# Shaping a minibinder for a Butyrivibrio IrrE-like protein

The target is the IrrE N-terminal-like domain-containing protein from Butyrivibrio.

Target sequence: MRKQEIVDFANGLRNTYHTNDPFELAKIWGIRIIERNHGFKGFKAQAVKFRGYAPYIAINSNYTEASKKILCAHELGHIFLHDETLNYFADIGGKINMQSEYEANLFVLALLEDQARLKVDMTEIPPYLLQNIVEQSIELKK

Starting binder: GLSDLLNQIDSIDFENPASARYAYAVLAVLEHIAEEMGPDADGEDARLVRRIIRRLRRLIRRNQ

Backbone model:
Amino acid sequence: MRKQEIVDFANGLRNTYHTNDPFELAKIWGIRIIERNHGFKGFKAQAVKFRGYAPYIAINSNYTEASKKILCAHELGHIFLHDETLNYFADIGGKINMQSEYEANLFVLALLEDQARLKVDMTEIPPYLLQNIVEQSIELKK
Amino acid sequence: GLSDLLNQIDSIDFENPASARYAYAVLAVLEHIAEEMGPDADGEDARLVRRIIRRLRRLIRRNQ
């Protein structure tokens, strides 16, 4: 049930705003994008929300433009679907929510891929395979 | 708000990669907010933002 709601939501965004570009959607929703050149391994992108401030997506600028689009879409999924967990600083690492990561990855696929072209019901893709599909598309700049 | 964040900083487990990533992102965002406020901003939020930045920079440096 929630899987299909996520797919329908992504399709609704695309149809309402006539774009699947997550950077354009972020702008429409007042979500701030900041890019940082960062050498820390493992930092790709992260949504951050403080009470009283606009939501932010911080993106490592060392990734390709195509990869930053995917990374932005993933964090945008967290902002749209998981807003309450963005403020749990102390708990984030100790309580990695595999369901919320699955849902963000499903949002990425639903937003960026044409469902008709897939020939597969994306809600039936196993979580580990979905994660693999998303992560294989992410590249560092040379 | 921001005072809650200040109280949470000492709880960050930098051995957890997800917590470390979040700390870097929070620092980047707060630095941007401080830049928009300007160096002469004098409100409670501006002072709090700068205090959090200083503490996060110290913690991140000690754990690199």
């Amino acid at each position: 049930m929630r899987k299909q709601e996520i797919v329908d939501f992504a399709n609704g965004l695309r149809n309402t705003y006539h774009t699947n570009d997550p950077f354009e959607l972020a702008k429409i929703w007042g979500i701030r994008i900041i890019e940082r050149n960062h050498g820390f391994k493992g930092f790709k992108a992260q949504a951050v929300k403080f009470r009283g401030y606009a939501p932010y997506i911080a993106i490592n600028s060392n990734y390709t433009e195509a990869s930053k689009k995917i990374l932005c879409a993933h964090e945008l999924g967290h902002i749209f679907l998981h807003d309450e967990t963005l403020n749990y600083f102390a708990d984030i690492g100790g309580k990695i929510n595999m369901q919320s990561e699955y849902e963000a990855n499903l949002f990425v696929l639903a937003l960026l891929e044409d469902q008709a072209r897939l020939k597969v019901d994306m809600t039936e893709i196993p979580p580990y395979l979905l994660q693999n599909i998303v992560e294989q598309s992410i590249e560092l700049k040379k | 708000g921001l005072s809650d964040l200040l109280n949470q900083i000492d709880s960050i487990d930098f051995e957890n990669p997800a917590s470390a990533r979040y700390a870097y992102a929070v620092l980047a965002v707060l630095e941007h907010i401080a830049e928009e406020m300007g160096p002469d901003a004098d409100g409670e939020d501006a002072r709090l933002v700068r205090r959090i930045i200083r503490r996060l920079r110290r913690l991140i440096r000690r754990n690199q």

All structures and binding outcomes here are computed predictions, not measurements.

## The target's strands and neighbouring loops

The first mutant, Leu5→Met with Ile33→Glu, is built from the starting binder, our initial template. It is predicted to be a far weaker binder, so the template stays. Binder Met5 still touches target Phe50 and Phe89. Binder Glu33 gains a salt bridge to target Arg32 and a hydrogen bond to Tyr56, but loses isoleucine's contacts with target Phe50 and Tyr53. Polar bonds may be poor compensation for uncovering these rings.

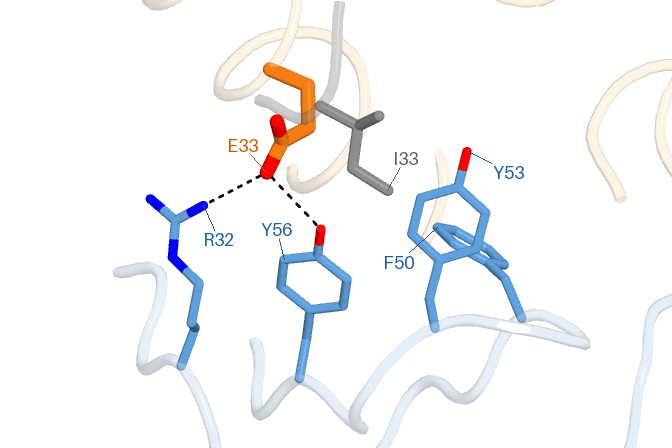
Ile33→Glu, with the old side chain gray, the new one orange, and target Arg32, Phe50, Tyr53 and Tyr56 blue. The close-ups each come from a single predicted structure, whose polar contacts are dashed; only those that persist from model to model count as bonds in the text.

The predicted effect of Leu5→Phe, Ala28→Phe, His32→Glu and Asp45→Glu, judged against the template, is an improvement, and this mutant replaces it. Binder Phe5 keeps leucine's partners, while Phe28 reaches beyond target Arg36 to His38 and Phe43. Binder Glu32 pairs with the positive charges of target Arg32 and Arg36, and the binder's longer Glu45 hydrogen-bonds to target Tyr53. Any of these could contribute.

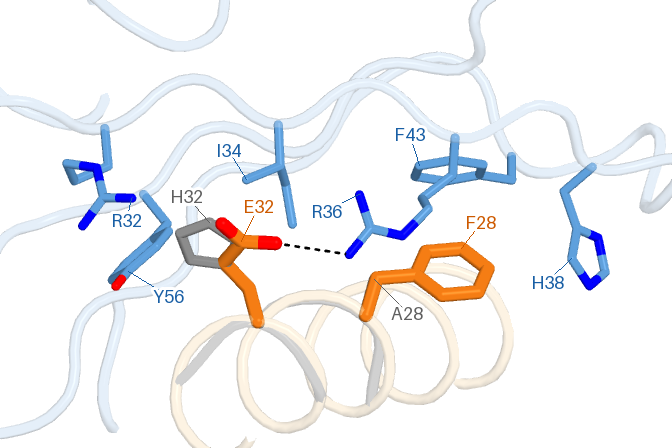
His32→Glu and Ala28→Phe beside target Arg32, Arg36, His38 and Phe43.

What Leu2→Phe and Ile33→Phe do, basically, is reduce predicted binding. Both rings keep the old partners, and binder Phe33 adds target Phe50. However, binder Phe5 and Ile12 lose target Phe50 and Phe89 respectively, suggesting that the extra bulk displaces other contacts.

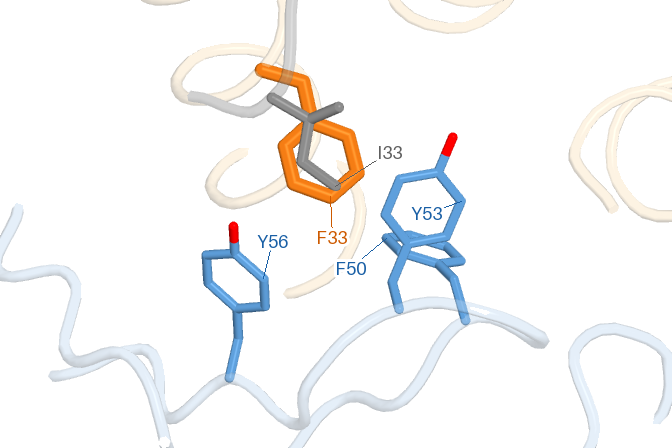
Ile33→Phe beside target Phe50, Tyr53 and Tyr56.

The short version for Ala20→Arg with Phe28→Trp: better predicted binding, and a new template. Binder position 20 still meets target Phe40, and position 28 still meets target Arg36, His38 and Phe43. Nearby, binder Arg21 and Ala25 settle against target Gln46 and Phe43 respectively, so the helix may sit more snugly.

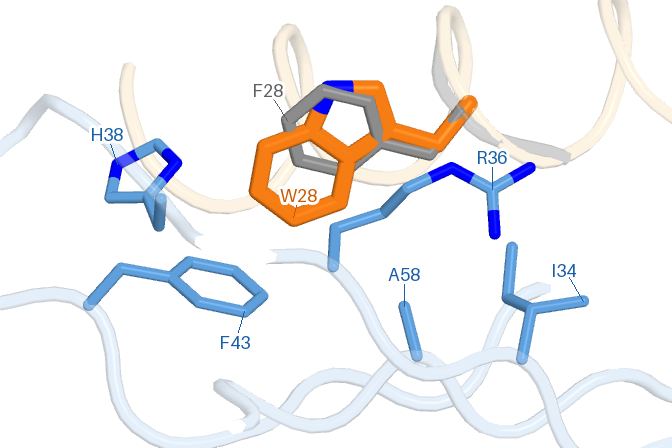
Phe28→Trp among target Arg36, His38 and Phe43.

Were the binder to take on Ser19→Gly and Ile53→Leu, the expected result would be essentially no change in binding, so the template stays. Glycine drops serine's hydrogen bond to the backbone of target Gly94, while binder Ile12 and Asp13 pick up target Tyr88, possibly an even trade. Binder position 53 makes no lasting target contact either way.

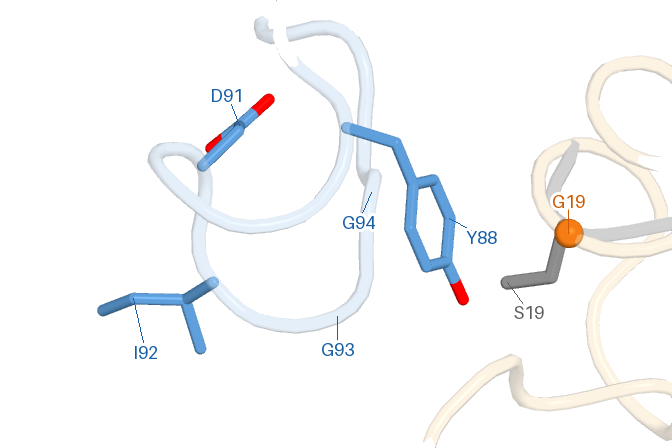
Ser19→Gly near target Tyr88, Gly93 and Gly94.

The mutant carrying Arg21→Tyr, Tyr22→Phe, Glu32→Met and Glu45→Leu is modelled as a far weaker binder than the template. No reliable bound arrangement emerges, so its contacts are unknown. The edits remove side chains that hydrogen-bond to target Gln46 and Tyr53 and pair with target Arg36, links that may help orient the binder.

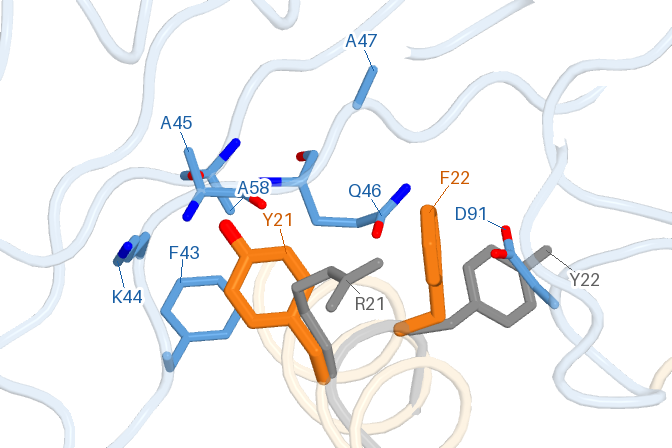
Tyr22→Phe and Arg21→Tyr, laid onto the template's pose, near target Phe43, Gln46 and Asp91.

The computed effect of Glu32→Met and Glu45→Pro on binding is a reduction. Methionine still touches target Ile34 but cannot form the salt bridge to target Arg36. Proline gives up the hydrogen bond to target Tyr53 and may also disturb the binder's third helix.

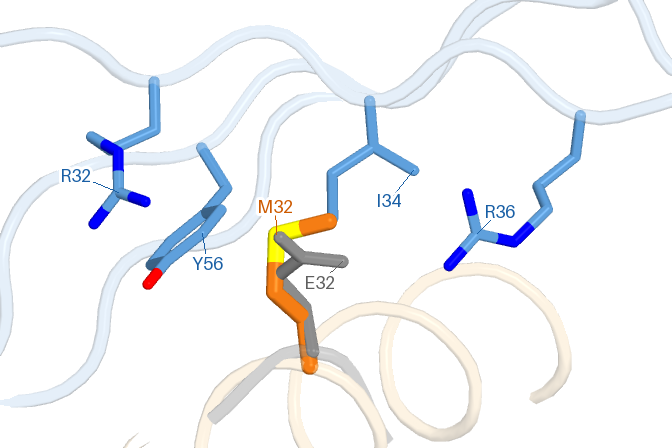
Glu32→Met beside target Arg32, Ile34, Arg36 and Tyr56.

What Ser19→Gly, Trp28→Phe and Ile53→Leu do is boost predicted binding, and all three enter the template. Binder Phe28 keeps tryptophan's partners and adds target Gly39 and Ala58, while binder Glu31 gains a hydrogen bond to target His38. The exchange of target Gly94 for Tyr88 recurs. Since the other two edits are neutral as a pair, the smaller ring probably supplies the gain. That also suggests Arg20, rather than Trp28, explains the binder's earlier improvement.

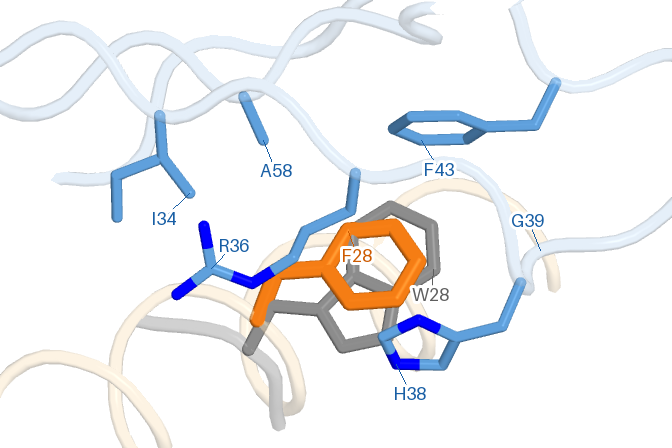
Trp28→Phe among target Arg36, His38, Gly39, Phe43 and Ala58.

## The middle of the binder's second helix

Were the new template to take on Ala25→Thr and Ile33→Lys, the predicted result would be a large loss of binding, with no dependable placement on the target. Branched threonine may crowd the space alanine fills against target Phe43 and Gln46. Lysine, like glutamate earlier, puts a charge where isoleucine covers target Tyr53 and Tyr56.

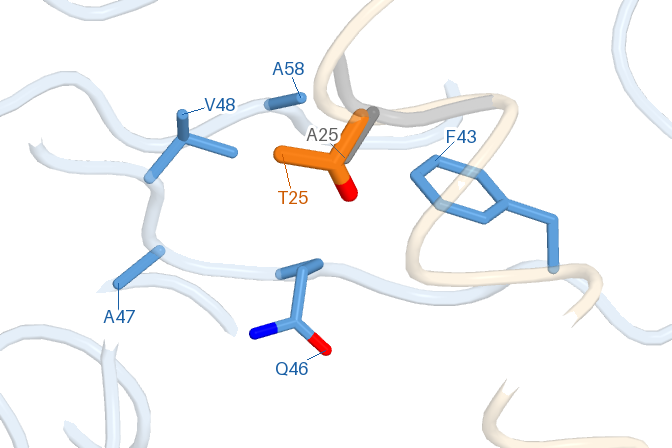
Ala25→Thr, laid onto the template's pose, near target Phe43, Gln46 and Val48.

In short, for Phe5→Val, Ser11→Glu, Ile12→Leu and Val26→Gln: much worse predicted binding. The complex is too uncertain to read, but the old contacts offer clues. Shrinking binder Phe5 could uncover target Phe50 and Phe89, and glutamine brings a polar amide to the hydrophobic target pair Val48 and Phe50.

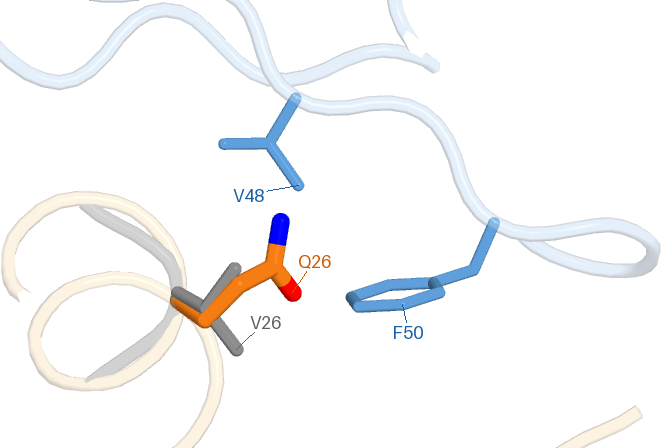
Val26→Gln, laid onto the template's pose, beside target Val48 and Phe50.

Another mutant combines Arg20→Ile, Phe28→Gln and Leu30→Trp. It is predicted to bind far more weakly than the template and finds no convincing fit. Losing the ring that lies against target Arg36, His38 and Phe43 is one plausible cause. Tryptophan may also be too large where leucine only grazes target Phe50.

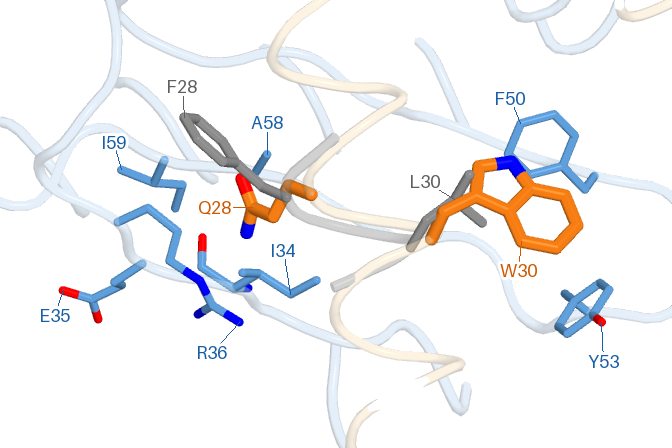
Phe28→Gln and Leu30→Trp, laid onto the template's pose, near target Arg36, Phe50 and Ala58.

The modelled effect of Asp13→Tyr, Tyr22→Gln and Tyr24→Ser is a large reduction in binding. The binder shifts, and its positions 12, 13 and 22 all leave target Tyr88. Binder Gln22 finds target Gln46 and Phe89, while Ser24 keeps target Phe40 but loses Gly39. The new contacts apparently cannot replace the old.

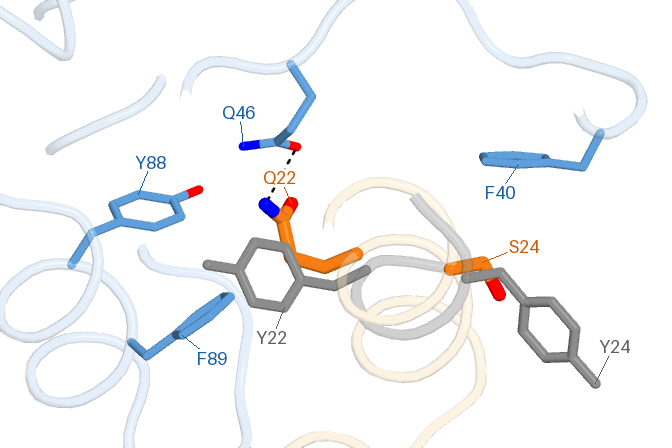
Tyr22→Gln and Tyr24→Ser near target Phe40, Gln46, Tyr88 and Phe89, with the template laid onto the mutant's pose.

What Phe5→Val, Phe28→Trp, Val29→Thr and Leu30→Trp do is sharply reduce predicted binding, leaving no trustworthy complex. Threonine resembles valine in shape but adds a hydroxyl where the binder meets target Ile34, Val48 and Tyr56, and burying it could be costly. The other three edits each appear in earlier weaker mutants, so the cause remains open.

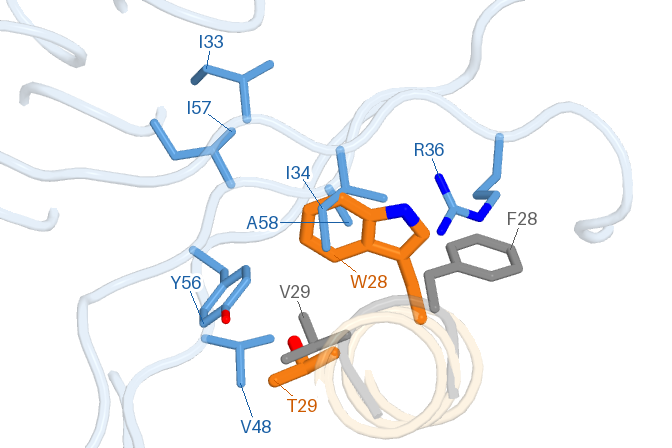
Phe28→Trp and Val29→Thr, laid onto the template's pose, near target Ile34, Arg36, Val48 and Tyr56.

Were the binder to adopt Ser11→Asn, Val26→Met, Val29→Phe and Glu45→Asp, a large loss of binding would be expected. The binder moves: its positions 26 and 29 leave target Val48, and Phe29 lands on target Phe50, Tyr53 and Leu86. Binder Asp45 lacks glutamate's hydrogen bond to target Tyr53. The larger side chains may not fit where the valines sit.

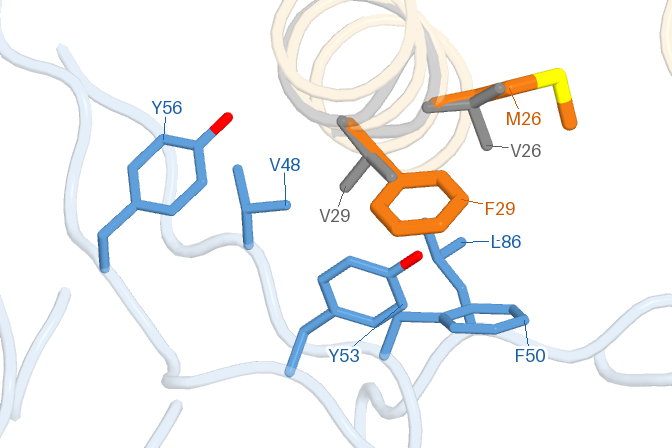
Val29→Phe and Val26→Met near target Val48, Phe50, Tyr53 and Leu86, with the template laid onto the mutant's pose.

## The rim of the interface

The short version for Arg20→Gly with Glu45→Tyr: far worse computed binding. Glycine loses contact with target Phe40 and, being flexible, may loosen the binder's second helix. Tyrosine only brushes target Tyr53, where glutamate makes a hydrogen bond.

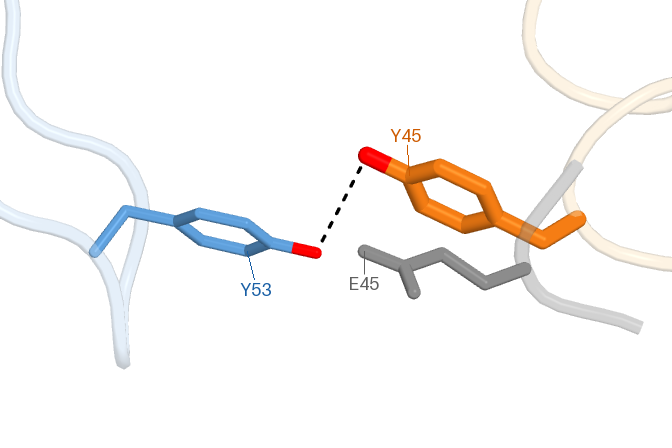
Glu45→Tyr beside target Tyr53.

The mutant with Glu31→Lys, Glu32→Asp, Glu36→Leu and Val49→Lys is predicted to be much weaker than the template, with no well-defined binding position. The three original glutamates engage target His38, Arg32 and Arg36. Reversing one charge, shortening a second side chain and removing the third charge probably spoils the match to this basic patch.

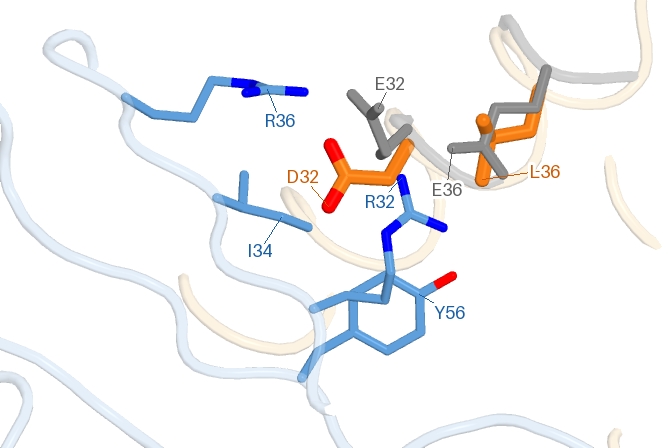
Glu32→Asp and Glu36→Leu, laid onto the template's pose, near target Arg32, Arg36 and Tyr56.

The predicted effect of Ile12→Met and Tyr22→Phe, judged against the template, is a large reduction in binding. Both positions keep target Tyr88. Methionine loses target Phe89, phenylalanine gains target Gln46, and binder Tyr24 and Ala25 lose target Gly39 and Phe43 respectively. These modest changes do not readily explain so large a drop.

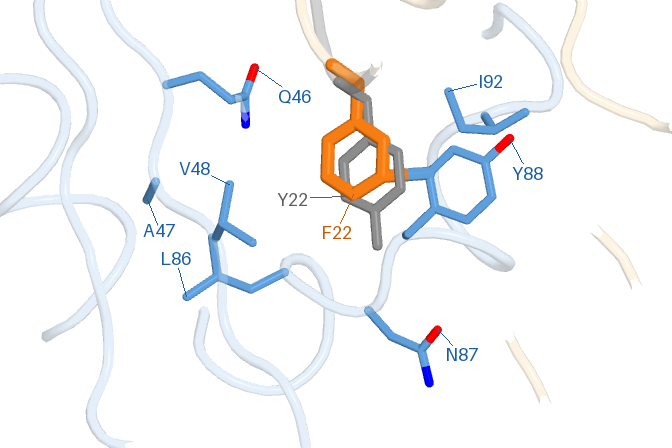
Tyr22→Phe near target Gln46, Tyr88 and Ile92.

What Arg20→Ala, Tyr22→Lys, Glu31→Asp and Glu36→Gln do is greatly reduce modelled binding. Binder Ala20 still touches target Phe40, but Lys22 leaves target Tyr88 for Ile92 and the Asp91 backbone. The binder's shorter Asp31 loses target His38, and its neutral Gln36 cannot form the salt bridge to target Arg32. Losses at both ends of the helix likely add up.

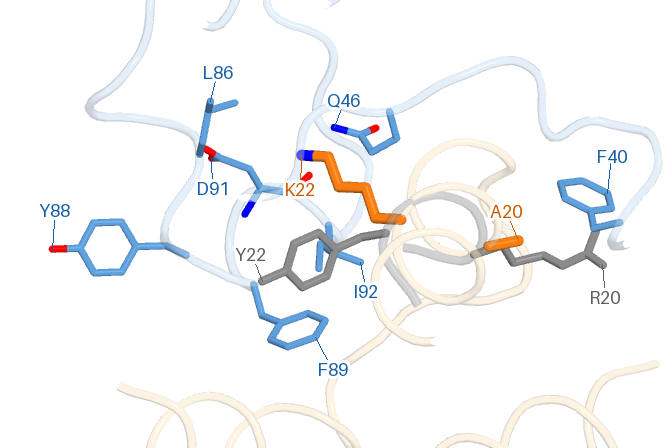
Tyr22→Lys and Arg20→Ala near target Phe40, Tyr88, Asp91 and Ile92.

## The whole interface

The best design carries Leu5→Phe, Ser19→Gly, Ala20→Arg, Ala28→Phe, His32→Glu, Asp45→Glu and Ile53→Leu. It is predicted to bind far better than the starting binder, through a confidently modelled interface.

Final binder: GLSDFLNQIDSIDFENPAGRRYAYAVLFVLEEIAEEMGPDADGEEARLVRRILRRLRRLIRRNQ

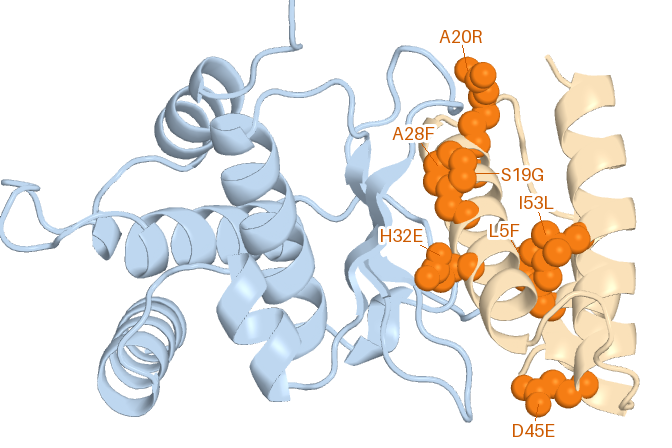
The final complex, with the target pale blue, the binder pale orange and side chains that differ from the start as orange spheres.

The predictions favor a binder helix with compact hydrophobic side chains, Ala25, Val26, Val29 and Ile33, against the target surface formed by Phe43, Val48, Phe50, Tyr53 and Tyr56. Binder position 28 suits an aromatic ring beside target His38 and Phe43, with phenylalanine apparently preferable to tryptophan. Binder Leu2, Phe5, Ile12 and Tyr22 extend the cover over target Phe50, Tyr53, Tyr88 and Phe89, while binder Arg20 and Tyr24 meet target Phe40.

At the rim, they favor glutamates: binder positions 32 and 36 for the target arginines, 31 for target His38, and 45 for target Tyr53.

They disfavor mutants that add bulk or polarity to the compact hydrophobic positions, shorten or neutralize the glutamates, or replace binder Tyr22. Because the edits come in groups, each single-position preference remains an inference.